# Mutating an antibody Fv against the divalent cation tolerance protein

Our target is a bacterial divalent cation tolerance protein.

Target sequence: MRTAGLETAAEYCVVIVTTATEAEALSLADHLVAEHLAACVQILPIQSIYRWQGAVHRDPEWQLLIKTPIALFEPVRDRLLALHSYEVPEIIALPIIAGSPAYLNWIKEQTHKPSRG

Starting antibody Fv, VH and VL: VH: EVQLQESGPSLVKPSQTLSLTCSVTGDSMGDLFASWIRKFPGNKLEYMGYILSTGFIYYHPSLKSRISITRDTSKNQYYLQLNSVTTEDTATYYCASFNLEVWGAGTTVTVSS VL: DIVLTQSPATLSVTPGDSVSLSCRASQSKPLFRHWYQQKSHESPRLLIKYISFLLSGIPSRFSGSGSGTDFTLSINSVETEDFGMYFCQQSNKEPRTFGGGTKLEIK

Folding the sequences together gives this model.
Amino acid sequence: MRTAGLETAAEYCVVIVTTATEAEALSLADHLVAEHLAACVQILPIQSIYRWQGAVHRDPEWQLLIKTPIALFEPVRDRLLALHSYEVPEIIALPIIAGSPAYLNWIKEQTHKPSRG
Amino acid sequence: EVQLQESGPSLVKPSQTLSLTCSVTGDSMGDLFASWIRKFPGNKLEYMGYILSTGFIYYHPSLKSRISITRDTSKNQYYLQLNSVTTEDTATYYCASFNLEVWGAGTTVTVSS
Amino acid sequence: DIVLTQSPATLSVTPGDSVSLSCRASQSKPLFRHWYQQKSHESPRLLIKYISFLLSGIPSRFSGSGSGTDFTLSINSVETEDFGMYFCQQSNKEPRTFGGGTKLEIK
């Protein structure tokens, strides 16, 4: 059962993508912010364990946490696909079900440029 | 409001280096992203390259061997150098914000003996 | 390189006419198509980004649409200040490229 006060009408998300190097992560983050496709990108070093081509691998990687409106997921995904070095990069969105109003409004202010006055 | 203005020579001889400056005013945050675009006679536009806030730089592949884009954040200036110019580099040169929402006025450069 | 082909090269119209300017891309279906206006002796001005998003201050008579490789800038009831050059641009793949332009001129 859902708890009271948590609604299904999420407007914002965290997009997750992983890169092989810090330099690539910084480049993707800088492009997204410069183009107003993301308000914030947090970059974390991670260890990834995964199955690939019949074997289990363990590699250091870099994970991006991209704060943006859900309405911008498709342009964010498409920019990441255009710039990412991986042929099949991980790109998934997690809905933000709650956040402080000031922070959520800041995401909107930093990402969408109104096209009409 | 951010404003951009290009400056540099209007005439450059073949084989010399073209050097242009983009001066930025009105920036309240100090981090600027600049692109260089040129328009040839005949209205053809070329996106030459850009520099982002982290120092990431992209150059058009056809120019990569002779182009340099740099910045001086203490002066709010961005720079274009194009080495070994030919008459085919005659164009109007623009600097612009990375999202191309803000453009400089442009500067016409003629490459001629 | 992604080649953008604009047609027609020149479009002569009377103020009040409605027009469409075409831009065809040589590849794929990216969302990153943009339209610029450049009047005589002025710098280019961004009108529309991401196919259909009008920038603030752009008159509502301008609209953008497209799917696949075909993209269109429409002007409903052309006004005298609309005459000039129009360029499409893609920013999906490097190098970023512009179309060859369409000149909108008075008949």
């Amino acid at each position: 059962m859902r708890t009271a006060g948590l609604e299904t009408a999420a407007e914002y998300c965290v997009v997750i993508v992983t890169t092989a190097t810090e330099a690539e992560a910084l480049s993707l983050a800088d492009h997204l912010v410069a183009e107003h496709l993301a308000a914030c990108v947090q970059i974390l070093p991670i260890q990834s364990i995964y199955r690939w081509q019949g074997a289990v691998h363990r590699d250091p990687e870099w994970q991006l946490l991209i704060k943006t409106p859900i309405a911008l997921f498709e342009p964010v995904r498409d920019r990441l696909l255009a710039l990412h070095s991986y042929e099949v990069p991980e790109i998934i969105a997690l809905p933000i079900i709650a956040g402080s109003p000031a922070y959520l409004n800041w995401i909107k202010e930093q990402t969408h440029k109104p096209s009409r006055g | 409001e951010v404003q951009l203005q290009e400056s540099g020579p209007s005439l450059v001889k073949p084989s010399q280096t073209l050097s242009l400056t983009c001066s930025v005013t009105g920036d309240s945050m100090g981090d600027l992203f600049a692109s260089w675009i040129r328009k040839f006679p005949g209205n053809k536009l070329e996106y030459m390259g850009y520099i982002l806030s982290t120092g990431f730089i992209y150059y058009h592949p056809s120019l990569k061997s002779r182009i340099s884009i740099t910045r001086d954040t203490s002066k709010n200036q961005y720079y274009l150098q194009l080495n070994s110019v030919t008459t085919e580099d005659t164009a109007t040169y623009y600097c612009a914000s990375f999202n191309l929402e803000v453009w400089g006025a442009g500067t016409t450069v003629t490459v001629s003996s | 390189d992604i080649v953008l082909t604009q047609s027609p090269a020149t479009l002569s119209v009377t103020p009040g006419d409605s027009v469409s300017l075409s831009c065809r891309a040589s590849q794929s279906k990216p969302l990153f198509r943009h339209w610029y206006q450049q009047k005589s002796h002025e710098s280019p001005r961004l009108l529309i980004k991401y196919i259909s998003f009008l920038l603030s201050g752009i008159p509502s008579r301008f609209s953008g649409s497209g799917s696949g490789t075909d993209f269109t800038l429409s002007i409903n009831s052309v006004e005298t200040e609309d005459f000039g050059m129009y360029f499409c641009q893609q920013s999906n793949k490097e190098p970023r490229t512009f179309g060859g332009g369409t000149k909108l001129e008075i008949k």

Every structure and every binding outcome here comes from computation; nothing was measured at the bench.

## VL Tyr50Asn/VL Leu54Phe

We begin in CDR-L2, with residue numbers simply counting along each chain. In the starting design, VL Tyr50 hydrogen-bonds to target Glu35 and packs against target Leu37. VL Leu54 forms backbone hydrogen bonds with target Ser115. The mutations are Tyr50Asn and Leu54Phe.

This mutant is predicted to rank far lower, so the starting design stays our reference. The model gives no reliable placement for either new residue. One likely problem is that Asn has no aromatic ring to cover Leu37.

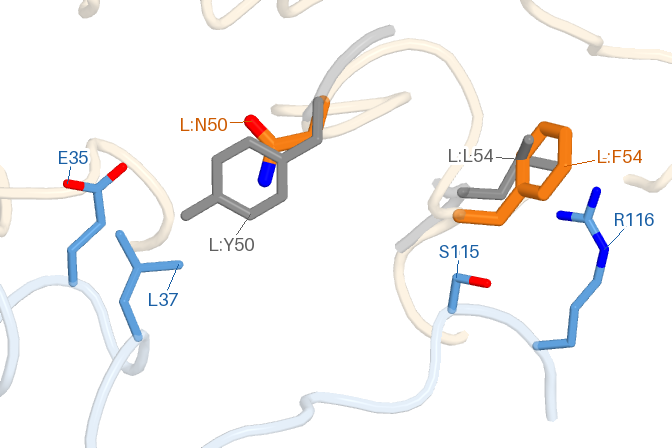
VL Tyr50Asn and Leu54Phe laid onto the earlier pose, with old side chains gray, new ones orange, and target residues including Glu35, Leu37 and Ser115 blue. Each close-up shows one of several predicted models, with close polar atoms joined by dashes; only those that persist from model to model count as bonds in the text.

## VH Leu52Thr/VL Phe32Ile/VL Tyr50Met/VL Asn92Gln

Four mutations now, again on the starting design. VH Leu52, in CDR-H2, packs on target Asp30 and His31. VL Phe32, in CDR-L1, covers Pro75, Asp78 and Arg79 of the target. VL Tyr50 is the residue we just met, and VL Asn92, in CDR-L3, only grazes Asp78, Arg79 and Ala82.

Far lower again in the predicted ranking, and the starting design holds. No new contact can be read with confidence. Met50 is greasy enough to pack, but it lacks the hydroxyl that lets Tyr hydrogen-bond to Glu35, which may be part of the cost.

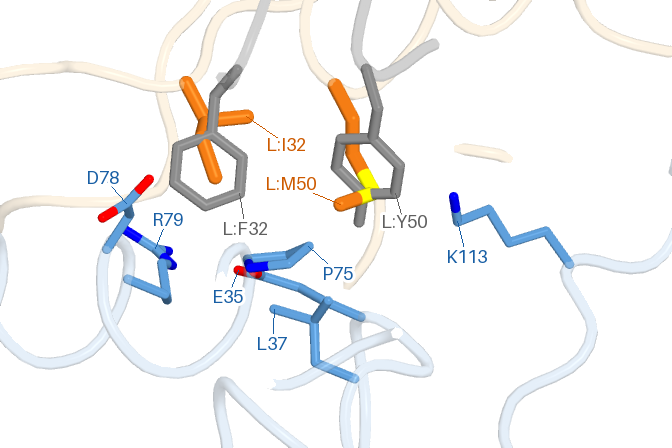
VL Tyr50Met and Phe32Ile, shown with target residues including Glu35, Leu37, Pro75, Asp78 and Arg79.

## VH Thr54Tyr/VL Asn92Val

Over to CDR-H2. VH Thr54 is busy: it packs on target Asp30 and hydrogen-bonds to it through both backbone and side chain. Here it becomes Tyr, while VL Asn92, with its light touch on the target, becomes Val.

The prediction places this mutant lower, though not as far down as the previous two, and we keep the starting design. Neither new side chain is placed confidently. Tyr is much bulkier than Thr, so it may not fit the close arrangement around Asp30.

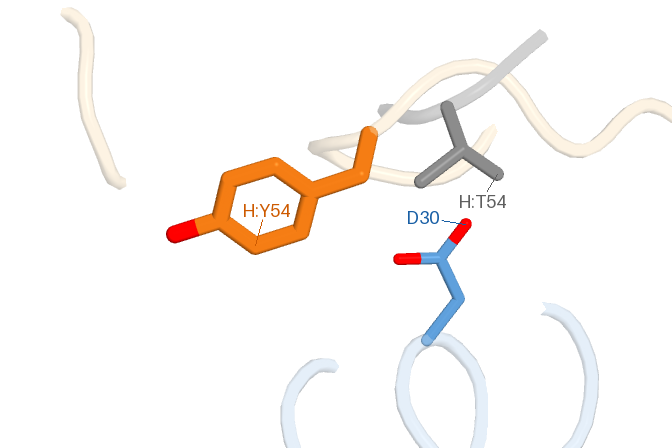
VH Thr54Tyr beside target Asp30.

## VL Leu55Glu/VL Arg96Ala

VL Leu55, in CDR-L2, brushes target Ser115. VL Arg96, in CDR-L3, sits near target Arg79, positive charge facing positive charge. The mutations make position 55 acidic and trim position 96 to a methyl group.

The computed result is a far lower rank, and the starting design remains the best so far. The new contacts are too uncertain to interpret. Removing Arg96 should, if anything, relieve repulsion, so the contacts don't explain this outcome.

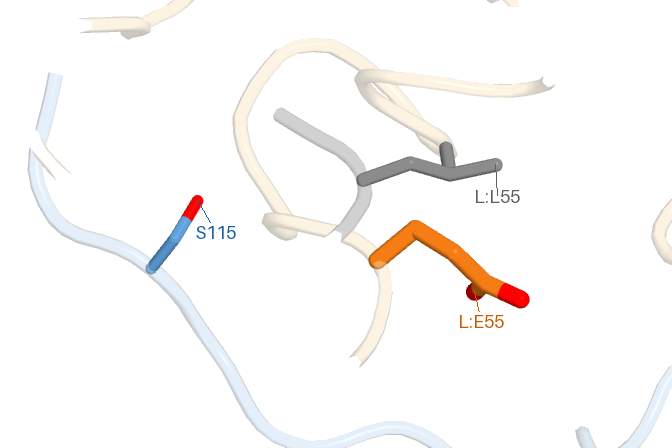
VL Leu55Glu near target Ser115.

## VH Phe33Trp/VH Glu101Asp

Both mutations are in VH. Phe33, in CDR-H1, packs on target Ala34. Glu101, in CDR-H3, makes only a glancing contact with target Lys113. One change enlarges an aromatic ring; the other shortens an acid.

This mutant ranks higher in the predictions and becomes the best design so far. Trp33 now packs on Val33 as well as Ala34, and Asp101 packs on Pro114 and Ser115. VH Asn99 gains packing on Glu35, while VH Phe56 loses its contact with Ser27. Trp's larger surface probably helps, but the two mutations are never separated.

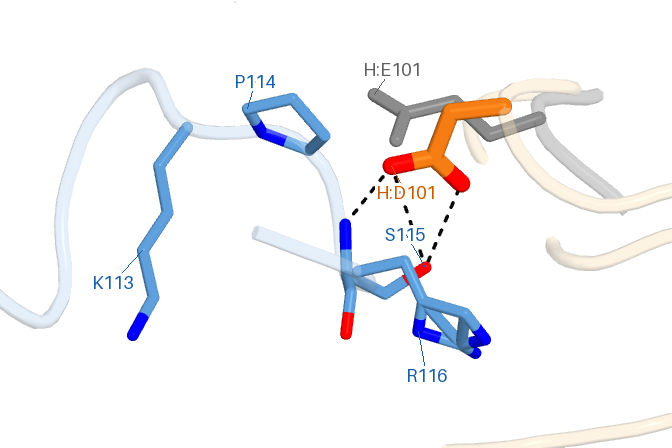
VH Glu101Asp, with target residues Lys113, Pro114, Ser115 and Arg116.

## VH Tyr50His/VH Thr54Asp/VL Phe32Trp/VL Tyr50Asp

We build on the Trp33/Asp101 design. VH Tyr50, in CDR-H2, hydrogen-bonds to target His31, and VH Thr54 still holds Asp30. On the light chain, Phe32 packs on Asp78 and Arg79, while Tyr50 bonds to Glu35 and packs on Leu37 and His112. All four change at once.

The mutant is predicted to fall far below its parent, which we keep. None of the new residues has a trustworthy pose. Two of them are acids placed where the old residues touched target acids, Asp30 and Glu35, so charge repulsion is a reasonable suspect.

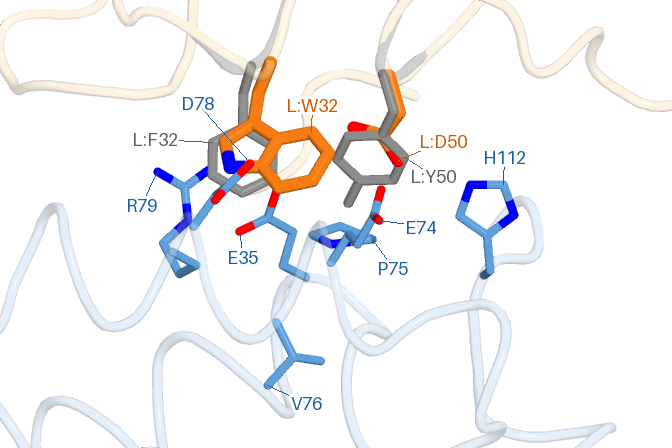
VL Phe32Trp and Tyr50Asp laid onto the earlier pose, near target residues including Glu35, Pro75, Asp78 and Arg79.

## VH Tyr50Trp/VL Phe32Glu

The same two neighborhoods, with different chemistry. VH Tyr50, the hydrogen-bonding partner of target His31, becomes Trp. VL Phe32, packed on Asp78 and Arg79, becomes Glu.

Once more the modelled rank is far lower, and the Trp33/Asp101 design carries on. There is no dependable view of the new contacts. Glu could in principle attract Arg79, but it also brings negative charge close to Asp78 and gives up a greasy surface, which may outweigh that.

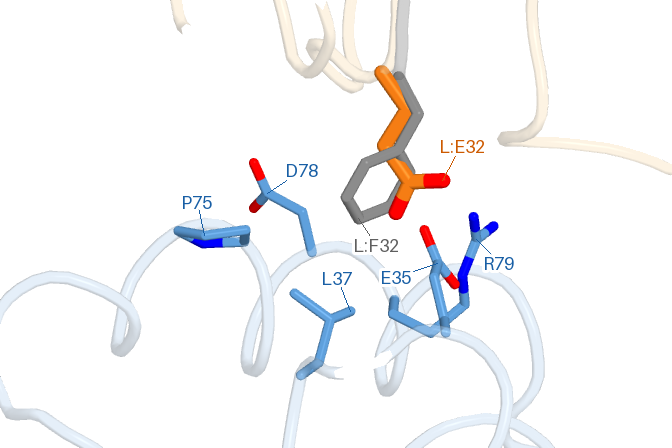
VL Phe32Glu laid onto the earlier pose, with target residues including Pro75, Asp78 and Arg79.

## VH Thr54Ser/VH Asn99Pro/VL Leu31Thr/VL Phe32Leu

Still from that parent, four mutations. VH Thr54 makes its familiar contacts with Asp30. VH Asn99, in CDR-H3, packs on target Glu35 and hydrogen-bonds to its backbone. VL Leu31, in CDR-L1, has no steady contact, and its neighbor Phe32 packs on Asp78 and Arg79.

This one moves up in the predicted ranking, and all four mutations go forward. Ser54 keeps a side-chain hydrogen bond to Asp30. Pro99 packs on Glu35 and His36. Thr31 packs on Asp78 and hydrogen-bonds to it through backbone and side chain, and Leu32 covers Pro75, Asp78 and Arg79. VL Phe53 also picks up Ala71 and Leu72. A polar Thr facing an acid is a plausible contributor, though we can't assign shares.

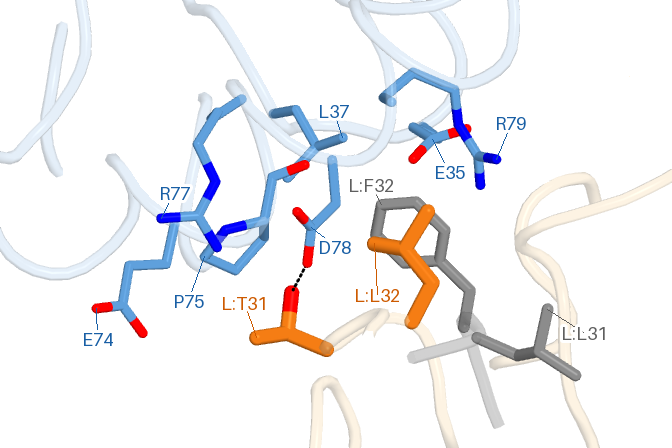
VL Phe32Leu and Leu31Thr, with target residues including Glu74, Pro75, Asp78 and Arg79.

## VH Leu32Pro/VH Tyr50Asp/VH Phe56Gly/VH Pro99Trp

Everything here is on the heavy chain. Leu32, in CDR-H1, has no steady target contact. Tyr50 hydrogen-bonds to His31, Phe56 packs on that same histidine, and the newly acquired Pro99 packs on Glu35 and His36.

The prediction drops this mutant far down, so its parent remains the best design so far. The replacement residues can't be placed reliably. Gly56 has no side chain with which to cover His31, and that alone could hurt, but four mutations are tangled together.

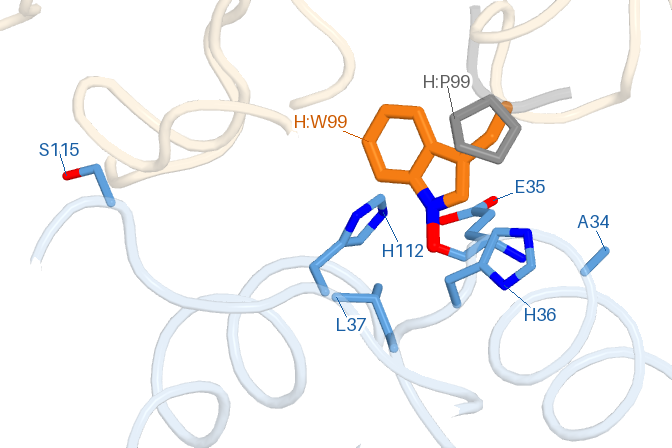
VH Pro99Trp, surrounded by target residues including Ala34, Glu35 and His36.

## VH Pro99His/VH Asp101Tyr/VL Lys49Thr/VL Tyr50Arg

Pro99 is changed again, this time to His. VH Asp101, packed on target Ser115, becomes Tyr. VL Lys49, a framework residue just within reach of Thr111, becomes Thr. VL Tyr50, now packing on Leu37 and Pro75, becomes Arg.

By computation this ranks far lower, and we don't carry it forward. Its contacts remain unresolved. Arg50 replaces an aromatic ring with a charged chain over a greasy patch, a likely poor exchange.

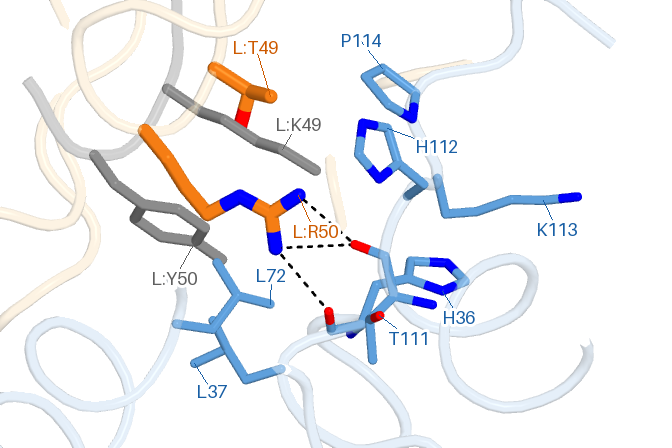
VL Tyr50Arg and Lys49Thr, with target residues including Leu37, Thr111 and His112.

## VH Phe56Tyr/VH Ser97Thr/VL Leu32Phe/VL Ser91Arg

VH Phe56, on His31, gains a hydroxyl. VH Ser97, in CDR-H3, has no steady contact and becomes Thr. VL Leu32 returns to the original Phe. VL Ser91, in CDR-L3, hydrogen-bonds to target Arg79 through backbone and side chain, and becomes Arg.

The expected rank is far lower, leaving the best design unchanged. We get no confident picture of the new side chains. The simplest concern is Arg91, which puts a positive charge beside Arg79.

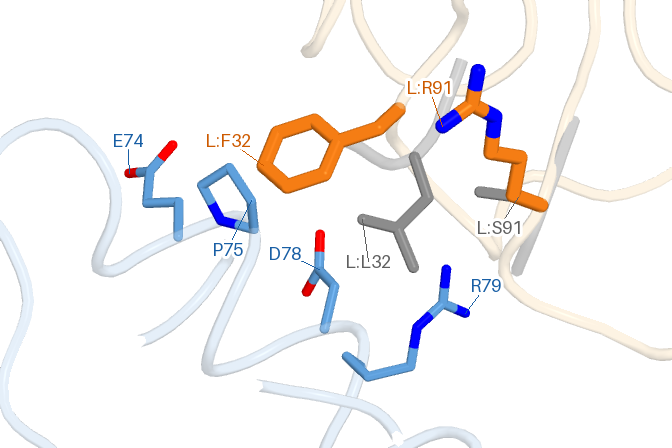
VL Leu32Phe and Ser91Arg laid onto the earlier pose, with target residues Glu74, Pro75, Asp78 and Arg79.

## VH Asp31Glu/VL Asn92Trp

A quieter pair. VH Asp31, in CDR-H1, has no steady target contact, and Glu keeps its charge. VL Asn92 still only skims Asp78, Arg79 and Ala82, and becomes a large Trp.

The predicted rank is about level with the parent, so the parent stays. Glu31 still touches nothing steadily. Trp92 does pack on Asp78, Leu81 and Ala82, yet this buys no visible gain. Added surface at the edge may simply be worth little here.

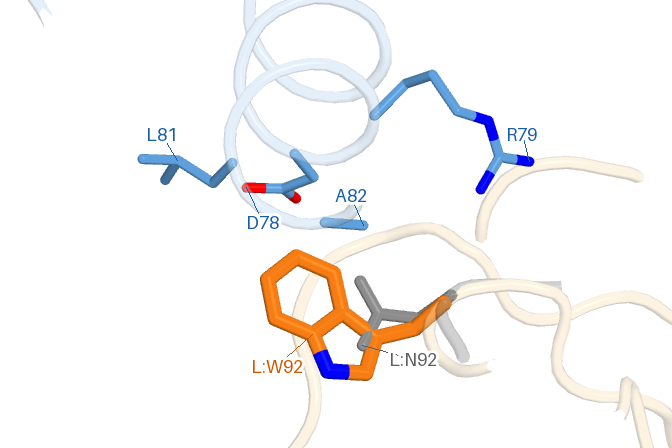
VL Asn92Trp, with target residues Asp78, Arg79, Leu81 and Ala82.

## VL Thr31Ser/VL Arg96Ala

VL Thr31 packs on Asp78 and hydrogen-bonds to it; Ser would keep the hydroxyl and lose a methyl. VL Arg96, still facing Arg79, becomes Ala for a second time.

This mutant is predicted to rank lower, and we stay with its parent. Ser31 keeps its hydrogen bonds to Asp78, adds one to the backbone of Glu74, and packs on Pro75. Ala96 touches nothing steadily. VL Glu94 even forms a salt bridge with Arg79, and the Asn92 backbone bonds there too, while Ser91 loses its side-chain bond. On balance, the contacts don't account for the drop.

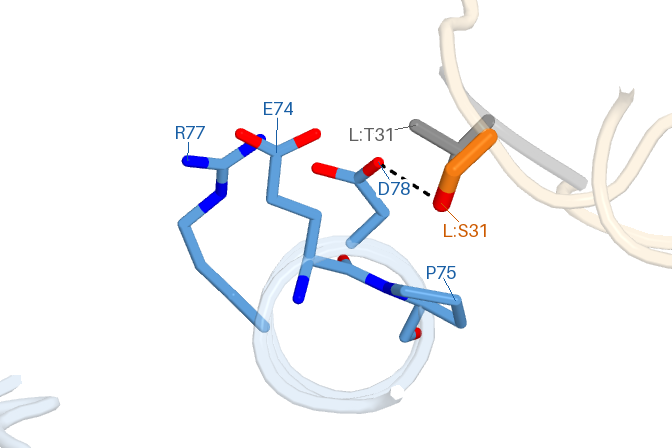
VL Thr31Ser, near target residues Glu74, Pro75, Arg77 and Asp78.

## VH Leu32Val/VL Phe53Pro

VH Leu32 has no steady contact with the target. VL Phe53, in CDR-L2, packs on Ala71 and Leu72. They become Val and Pro.

In the model's ranking, this falls far below the best design so far, which stands. Val32 remains without a steady contact, and Pro53 has none either, though VL Asn92 gains a backbone hydrogen bond to Arg79. Losing the Phe ring from a greasy patch is the likelier cause, but it isn't isolated.

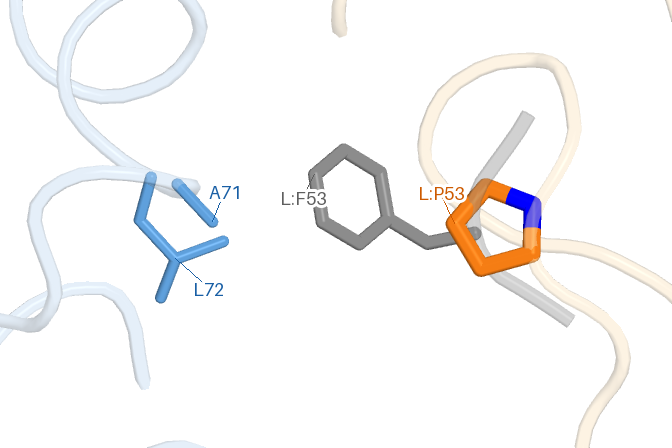
VL Phe53Pro, beside target residues Ala71 and Leu72.

## VL Pro30Gly/VL Leu55Glu

VL Pro30, in CDR-L1, grazes Asp78. VL Leu55, now without a steady contact, becomes Glu again, this time without a change at Arg96.

The mutant ranks higher by prediction, and both mutations are carried forward. Gly30 still just grazes Asp78, and Glu55 makes no steady contact. The one gain lies elsewhere: the VH Trp33 side chain hydrogen-bonds to the backbone of Ala34. How the light-chain mutations lead to that, the contacts don't say.

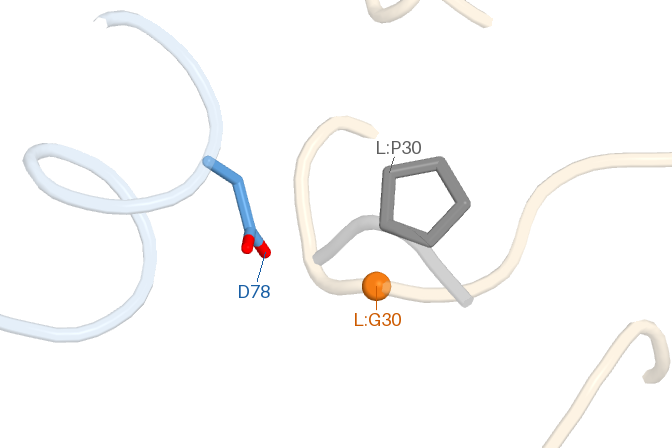
VL Pro30Gly, near target Asp78.

## VH Leu52Phe/VH Ser54Asn/VL Leu32Met/VL Glu55Gln

On this newest parent, VH Leu52 packs on Asp30 and His31, and VH Ser54 hydrogen-bonds to Asp30. VL Leu32 covers Pro75, Asp78 and Arg79, and VL Glu55 has no steady contact. All four change.

The computed rank is far lower, and the parent is retained. Phe52 shifts its packing to His31 and Ala34; Asn54 and Met32 keep their predecessors' contacts. VL Arg96 gains a salt bridge with Glu35, but side-chain hydrogen bonds disappear from VH Trp33, VL Tyr50 and VL Ser91. Those losses may outweigh the new bridge.

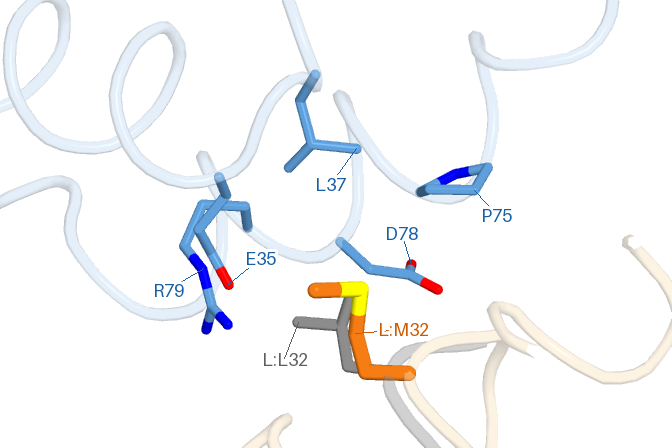
VL Leu32Met, with target residues including Pro75, Asp78 and Arg79.

## The overall best design

The best overall is the VL Pro30Gly/Leu55Glu mutant, which also carries VH Phe33Trp, Thr54Ser, Asn99Pro and Glu101Asp, and VL Leu31Thr and Phe32Leu. It is predicted to rank far higher than the starting design, with moderate confidence in its interface.

Best design, VH and VL: VH: EVQLQESGPSLVKPSQTLSLTCSVTGDSMGDLWASWIRKFPGNKLEYMGYILSSGFIYYHPSLKSRISITRDTSKNQYYLQLNSVTTEDTATYYCASFPLDVWGAGTTVTVSS VL: DIVLTQSPATLSVTPGDSVSLSCRASQSKGTLRHWYQQKSHESPRLLIKYISFLESGIPSRFSGSGSGTDFTLSINSVETEDFGMYFCQQSNKEPRTFGGGTKLEIK

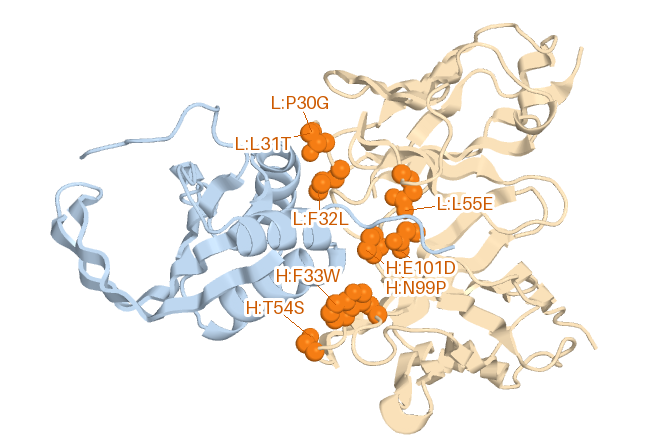
The whole final complex, with the target pale blue, the binder pale orange, and the side chains that differ from the start as orange spheres.

## What this target wants from a binder

On the heavy chain, the predictions favor a broad aromatic at 33 over Ala34, Tyr at 50 for His31, Leu at 52, and Phe at 56. Position 54 favors small Ser beside Asp30; Tyr, Asp and Asn all appear in lower-ranked mutants. At 99, compact Pro fares better than Trp or His, and at 101, Asp better than Tyr.

On the light chain, keep Tyr50: Asn, Met, Asp and Arg all coincide with large drops, and none offers both a ring and a hydroxyl. Thr31 suits Asp78, Leu32 suits the surface around Pro75, Phe53 covers Ala71 and Leu72, and small Ser91 suits Arg79. Keep Arg96 too, even though its contacts don't explain why both Ala mutants rank lower.

Avoid acids beside Asp30 and Glu35, extra positive charge beside Arg79, and the loss of greasy cover. Hold these lessons loosely, since every mutant combines mutations. Leu55Glu shows why: it appears in one mutant that falls and another that rises, so the company a mutation keeps, and the design it enters, can matter as much as the mutation itself.